# Reading a minibinder interface on a Spo0A homolog

The binder covered a patch of helix and loop on a bacterial stage 0 sporulation protein A homolog, where nonpolar side chains lay among charged ones. All structures and binding effects here were model predictions, and experiments might show something different.

Target sequence: MSILLVDDHRLVRAGIRSLLENIDGITVAAEADNGVEALDLIQKKPPDVVLMDIVMQGPNGLKTAEQIQRRCPDIKIIIFSMYANKEYVLQAARSGASAYVLKDSLPMELEIAIRSVYRGKTYLSPALTWHLDDEKNEHNEAEKILSRVTARQKEVWTLIAEGLSTKEIAAELNISPKTVESHRAQLMERLETWDIPGLVKLAIKVGLVSTDDESALLNTTP

Starting binder, 66 residues: SMTLAEKRQEIRSDLFMLFLKVINGKMTLEEMIEKAREMIRESDDAEFVLMVFRIFLKMVREYQAQ

The predicted pose of the binder on its target:
């Protein structure tokens, strides 16, 4: 199995070459500093697998990957990067890459990724599924929702979600029932939520109140 | 026998393959959903299959909405 290694950082590339040299049945056939040099080397002698950095090059590794796939569709492409964001993973997918590996994971994952793509499978670093998980990103969405309302409106909202009446909220906060109604109206308008059940659901979503009844998510499929 | 980590890596690889096929127009989203449903039925780790599938499903939906 022959490998072309493409990385514009010579020290990183030397480290990756050293890892590759310790893997049975793998030969580093060539190295390139950039996409233009990589395409020239591929034209002379196509490798089985291209291991290529995506970021930190001029016309980047994604454009090079697209050109490789057009010219030599049998070549398997592994993209590696320091970045774990959705946009780069999507762009790598569109380029025809079969794998996306985090640079910090290469010492542990390099052999598995290469053997997987060589067998016609794909590979995605396990750490990427952790970074791409939208459940972690819900905290940022909750912060955005909470920023739409004042601290006093949050107090009123929390007490509504806990089931207190207007009179009970007024007593708890030491304000008039009319003032509570004003806060509730502003709260509903700012959150675009027009009934009490809707306010309660949203309060649970953003973490103002908690419930053990949130456990149903495991049974949902799209 | 395979370890849990090896089984989960296979699940990740299979779902990533479906994602790549949909992004490149080689499979429809409906076909991806059906194949993921089959994986859930056949897996002893259905919660992990579902977790990874939701990630790719959301990415496909965002891509197609552009």
């Amino acid at each position: 199995m022959s490998i072309l290694l493409v990385d514009d950082h010579r020290l990183v590339r030397a480290g990756i070459r050293s890892l590759l040299e310790n893997i049975d049945g793998i030969t580093v056939a060539a190295e390139a500093d950039n996409g233009v040099e990589a395409l020239d080397l591929i034209q002379k002698k196509p490798p089985d697998v291209v291991l290529m950095d995506i970021v930190m090059q001029g016309p980047n590794g994604l454009k090079t990957a697209e050109q490789i796939q057009r010219r030599c569709p049998d070549i398997k492409i592994i993209i590696f990067s320091m970045y774990a964001n959705k946009e780069y993973v999507l762009q790598a997918a569109r380029s025809g890459a079969s794998a996306y590996v985090l640079k910090d994971s290469l010492p542990m994952e390099l052999e598995i990724a290469i053997r997987s793509v060589y067998r016609g499978k794909t590979y995605l670093s396990p750490a990427l599924t952790w970074h791409l998980d939208d459940e972690k990103n819900e905290h940022n969405e909750a912060e955005k929702i909470l920023s739409r309302v004042t601290a006093r409106q949050k107090e009123v909202w929390t007490l509504i979600a806990e089931g207190l009446s207007t009179k009970e909220i007024a007593a708890e906060l030491n304000i008039s029932p009319k003032t509570v109604e004003s806060h509730r109206a502003q709260l509903m308008e700012r959150l675009e939520t027009w009934d009490i059940p809707g306010l309660v659901k949203l309060a649970i979503k953003v973490g103002l109140v908690s419930t053990d009844d949130e456990s149903a998510l495991l049974n949902t499929t799209p | 026998s395979m370890t849990l980590a090896e089984k989960r890596q296979e699940i990740r690889s299979d779902l990533f393959m479906l994602f790549l096929k949909v992004i490149n127009g080689k499979m429809t989203l409906e076909e991806m959903i059906e194949k993921a449903r089959e994986m859930i039925r056949e897996s002893d780790d259905a919660e992990f299959v579902l977790m990874v599938f939701r990630i790719f499903l959301k990415m496909v939906r965002e891509y197609q909405a552009q």

In the starting model, the binder's first helix ran across target residues Lys121 to Leu124 and on to Ala93 and Arg94. Its third helix reached from Lys86, Val89 and Leu90 to Thr129 and Asp134. Each mutant was compared with its parent, the best design up to that point. Edits always refer to binder residues.

## 1. Arg12Tyr

The binder received Arg12Tyr, and the predicted outcome was a steep decline in binding. Arginine had rested against target Pro126 and Thr129. A rigid ring may have suited that spot less than a flexible chain, but the mutant could not be placed reliably, so its contacts were unknown. The parent stayed.

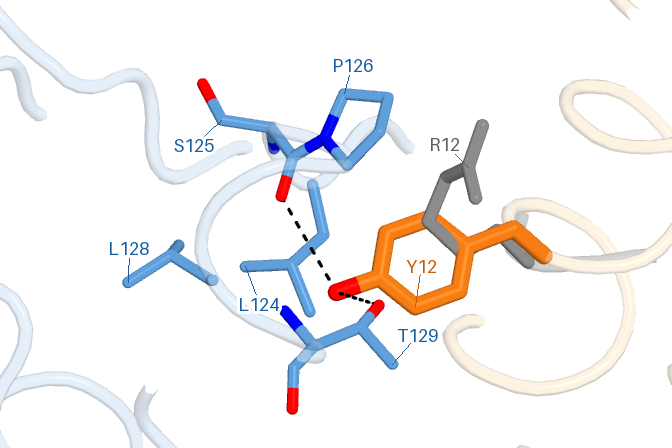
Arg12Tyr near target Leu124, Pro126 and Thr129, with the old side chain gray, the new one orange and target residues blue. Dashes in these pictures mark polar contacts in a single prediction; a bond that most other predictions lack is treated as absent in the text.

## 2. Leu20Ile and Arg37Lys

Leu20Ile and Arg37Lys were assessed together, and the verdict was a predicted gain. Isoleucine met target Ala93 and Thr122, as leucine had, while position 37, in the second helix, made no lasting contact in either form. Binder Phe19 gained target Leu90, and binder Ile23 lost Ala93. The packing may have settled more favorably, though this mutant could not separate the edits. Both were carried forward.

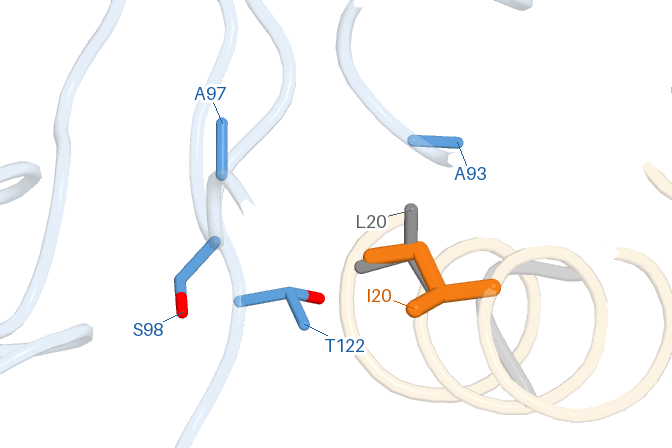
Leu20Ile beside target Ala93, Ala97, Ser98 and Thr122.

## 3. Met59Leu

Met59Leu loosened the binder's modelled grip. From the third helix, methionine had touched both Lys86 and Val89 of the target, whereas leucine kept only Lys86. The shorter, branched side chain probably lacked the reach. The edit was dropped.

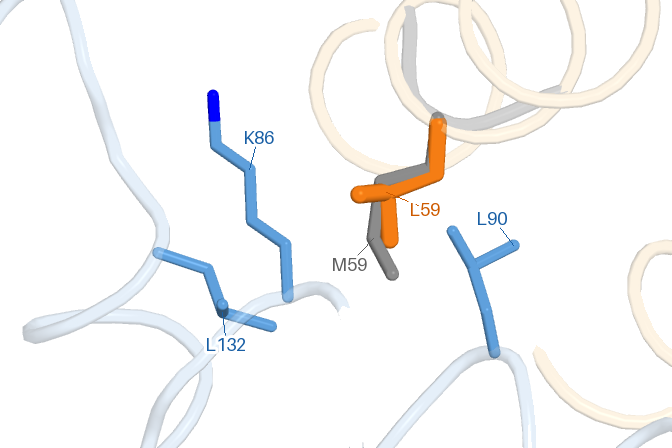
Met59Leu with target Lys86, Leu90 and Leu132, the old binder overlaid on the new pose.

## 4. Phe56Arg

Phe56Arg yielded a binder predicted to hold the target much less firmly than the parent. The third-helix phenylalanine had lain against target Leu124, and no trustworthy pose emerged for arginine. Putting a charge against that nonpolar surface probably cost both packing and hydration. Phe56 stayed.

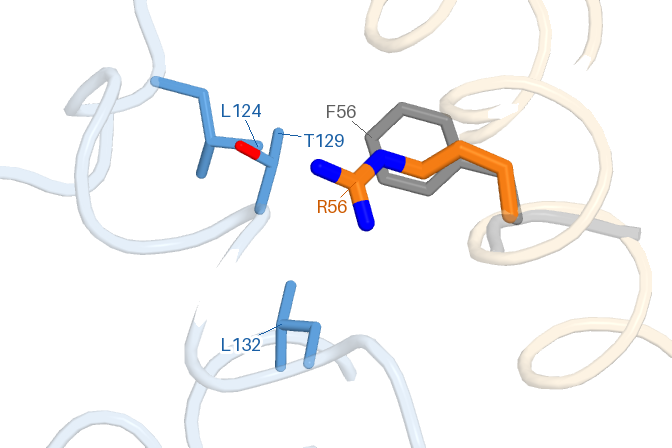
Phe56Arg near target Leu124, Thr129 and Leu132, the mutant overlaid on the parent's pose.

## 5. Ile23Ser

Following Ile23Ser, the target was expected to be bound less well. Isoleucine, late in the first helix, had contacted target Leu90 and Arg94. Serine touched Ala93 and hydrogen-bonded to Arg94 through its backbone, but lost Leu90. Elsewhere, binder Arg12 gained Leu124, Asn24 gained Arg94, and Phe16 lost Thr122. The new contacts apparently could not replace nonpolar cover on Leu90, and the mutant was set aside.

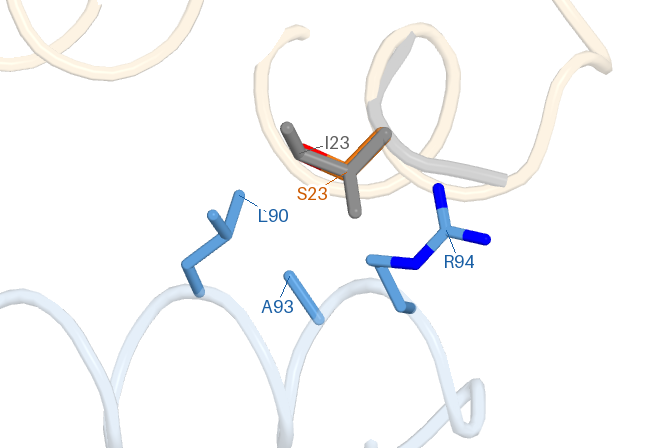
Ile23Ser among target Leu90, Ala93 and Arg94, the old binder overlaid on the new pose.

## 6. Arg12Tyr in the current parent

Arg12Tyr, now alongside Ile20 and Lys37, was computed to be likely looser than the parent. This time a pose was available. Where arginine had touched target Pro126 and Thr129, tyrosine touched Leu124 and Pro126 and formed hydrogen bonds to Thr129, including its backbone. Those plausible contacts did not explain the loss. Arg12 was retained.

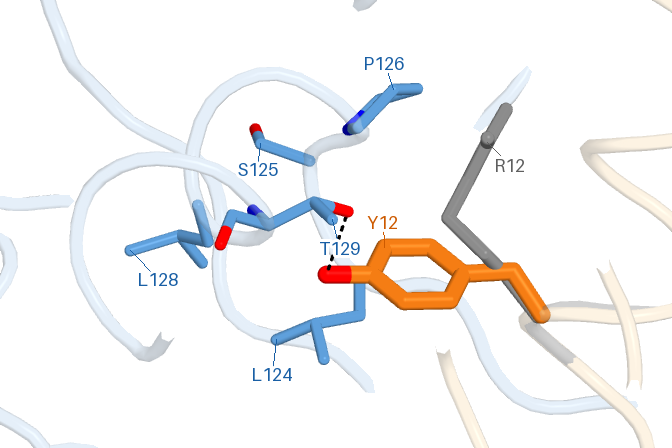
Arg12Tyr with target Leu124, Pro126 and Thr129, the old binder overlaid on the new pose.

## 7. Lys58Arg

The next edit was Lys58Arg, and predicted binding was essentially unchanged. The third-helix lysine had formed a salt bridge with target Asp134 while sitting near the like charge of Lys86. Arginine still touched Asp134 but had neither the bridge nor the unfavorable neighbor, so the two effects may have cancelled. The parent stood.

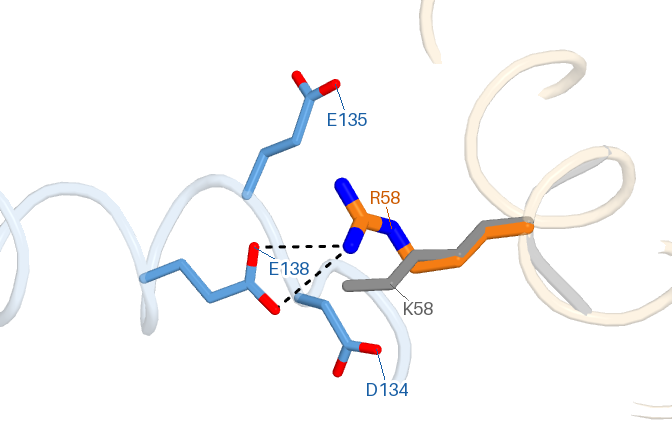
Lys58Arg near target Asp134, Glu135 and Glu138, the old binder overlaid on the new pose.

## 8. Met59Glu

The verdict on Met59Glu was a large predicted loss, with no dependable pose. An acid might seem a natural partner for target Lys86, but methionine had also covered Val89. The site probably called for nonpolar packing more than charge pairing. The edit was discarded.

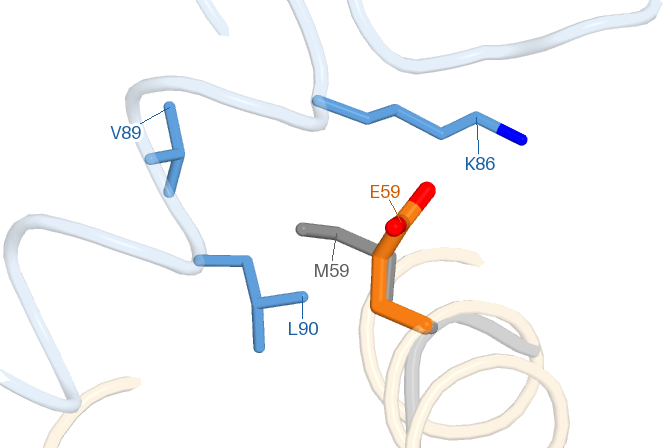
Met59Glu near target Lys86, Val89 and Leu90, the mutant overlaid on the parent's pose.

## 9. Met59Tyr

With Met59Tyr, the modelled grip slackened greatly, and the binder's placement was again uncertain. A broad ring may have been unable to follow methionine's path past target Lys86 and Val89. Together with leucine and glutamate, this suggested a need for a slender, flexible, uncharged side chain. Met59 remained.

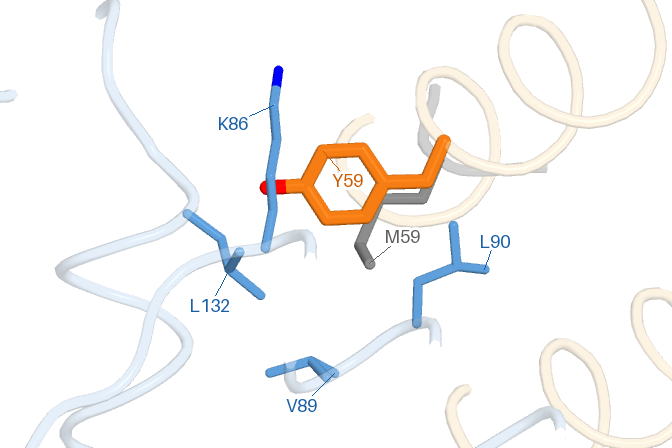
Met59Tyr beside target Lys86, Val89, Leu90 and Leu132.

## 10. Ile40Ala

Ile40Ala gave a binder predicted to grip more firmly than the parent. Neither residue at this second-helix position touched the target consistently, although binder Arg12 picked up target Leu124. Alanine favors helices and takes little room, so it may have let the bundle adjust, but the contacts gave no direct explanation. This mutant became the parent.

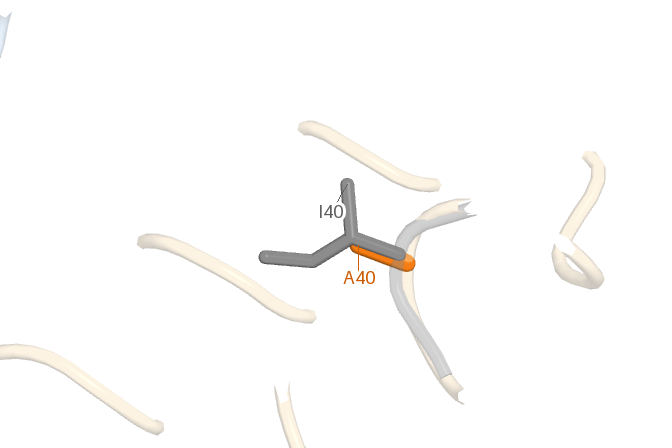
Ile40Ala, with no target residue close enough to draw and the old binder overlaid on the new pose.

## 11. Ile23Val

After Ile23Val, the target was expected to be held more tightly. Valine preserved isoleucine's contacts with target Leu90 and Arg94 and added a hydrogen bond from its own backbone to Arg94. Binder Ile20 also registered a contact with Thr122, as it had in an earlier model. Serine had made the backbone bond too, so valine's advantage probably lay in being compact while still covering Leu90. The edit was kept.

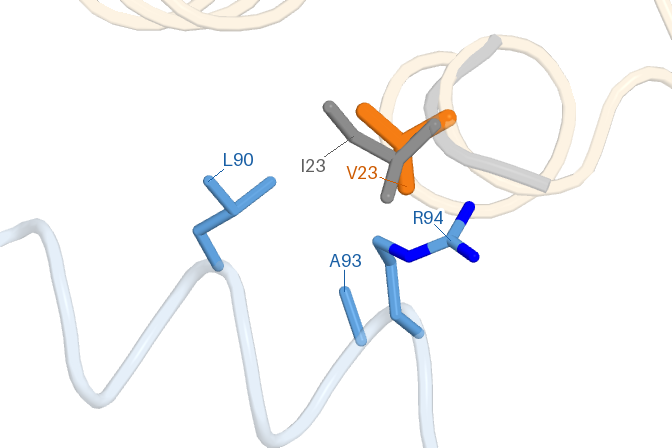
Ile23Val among target Leu90, Ala93 and Arg94.

## 12. Phe16Trp and Arg54Leu

Phe16Trp with Arg54Leu was computed to be likely far looser than the parent. In the first helix, phenylalanine had lain along target Thr122, Tyr123 and Leu124. Tryptophan lost Tyr123 and reached Val89 and Ala93, while binder Ile20 lost Thr122. In the third helix, Arg54 had only grazed target Glu135, and leucine made no stable contact. The larger ring may have disturbed the packing, but either edit could have been responsible. Neither was kept.

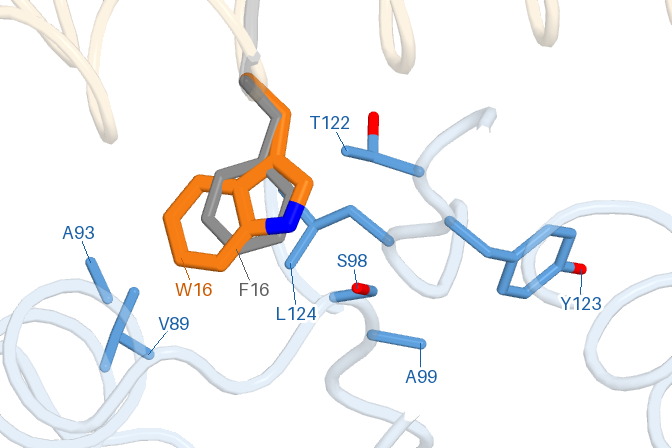
Phe16Trp with target Val89, Ala93, Thr122, Tyr123 and Leu124.

## 13. Tyr63Phe

Tyr63Phe was introduced, and predicted binding stayed about level. Near the end of the third helix, phenylalanine retained tyrosine's contacts with target Leu90 and Arg94 but lacked its hydrogen bond to Arg94. The ring therefore seemed to matter more than the hydroxyl. The parent kept Tyr63.

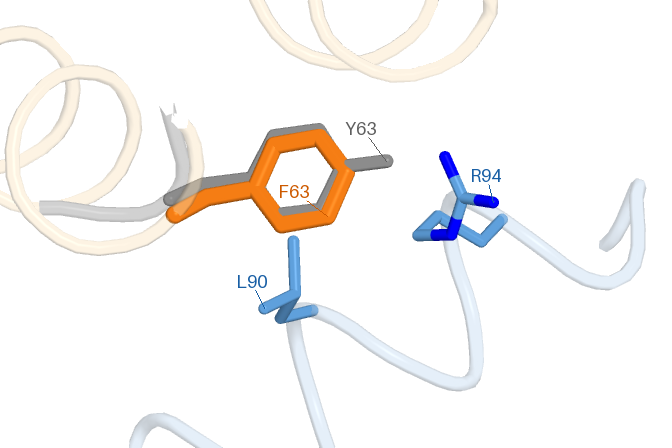
Tyr63Phe beside target Leu90 and Arg94.

## 14. Asn24Ser and Arg54Leu

For Asn24Ser with Arg54Leu, the predicted verdict was a heavy loss. Asparagine, at the end of the first helix, had hydrogen-bonded to the backbone of target Ala93, and the shorter serine found no regular partner. Leu54 again gave up the faint contact with target Glu135. The missing bond was a plausible cause, but Arg54Leu appeared in both this mutant and mutant 12 and was never tested alone. Both edits were dropped.

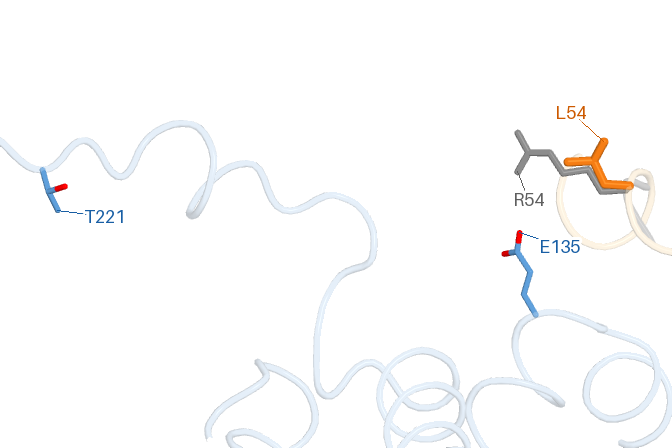
Arg54Leu near target Glu135 and Thr221.

## 15. Ile20Leu

Ile20Leu restored the starting residue and weakened the modelled grip. Both isomers touched target Ala93 and Thr122, so the contacts did not distinguish them. Branching nearer the backbone may have fitted the space better. Because Lys37 remained in place, this reversal supported a contribution from isoleucine itself in mutant 2. Ile20 stayed.

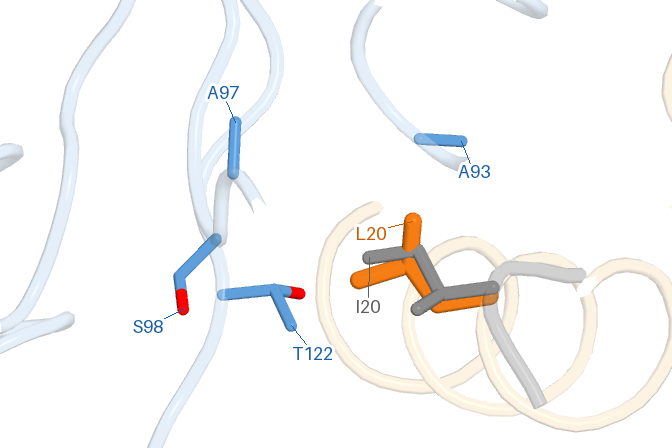
Ile20Leu beside target Ala93, Ala97, Ser98 and Thr122.

## The final design and what the target wanted

The best design was mutant 11, carrying Leu20Ile, Ile23Val, Arg37Lys and Ile40Ala. It was predicted to bind far better than the start, with a confidently modelled interface.

Final binder: SMTLAEKRQEIRSDLFMLFIKVVNGKMTLEEMIEKAKEMARESDDAEFVLMVFRIFLKMVREYQAQ

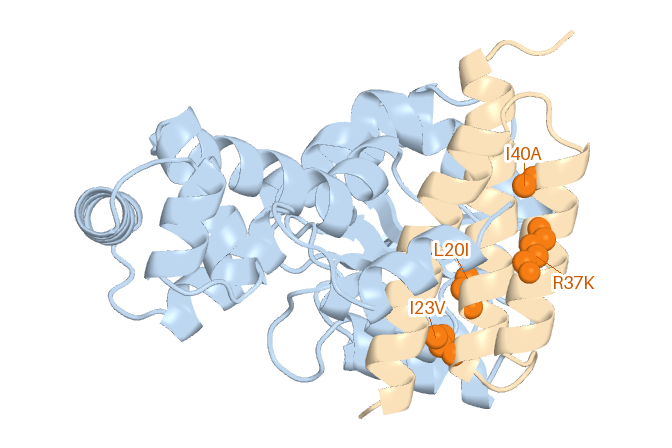
The final complex, with the target pale blue, the binder pale orange and side chains that differ from the start as orange spheres.

The predictions favored closely fitted nonpolar side chains: binder Ile20 against target Ala93 and Thr122, Val23 against Leu90 and Arg94, Phe56 against Leu124, and Met59 across Lys86 and Val89. Either aromatic residue tested served at position 63. Binder Phe16 lay along target Thr122 to Leu124, though its role was never isolated.

Among polar positions, the predictions favored arginine at binder position 12, beside target Pro126 and Thr129, and accepted lysine or arginine at 58, beside Asp134. The final model also retained hydrogen bonds from binder Ser13 to Thr122 and Asn24 to Ala93, neither tested alone. Away from the interface, alanine was preferred to isoleucine at 40.

The changes to avoid, by these predictions, were charge at the nonpolar positions 56 and 59, branching or a ring at 59, serine at 23, leucine at 20, tyrosine at 12, and either pairing with Arg54Leu. Overall, they favored preserving and finely fitting the nonpolar contacts over adding bulk or hydrogen bonds.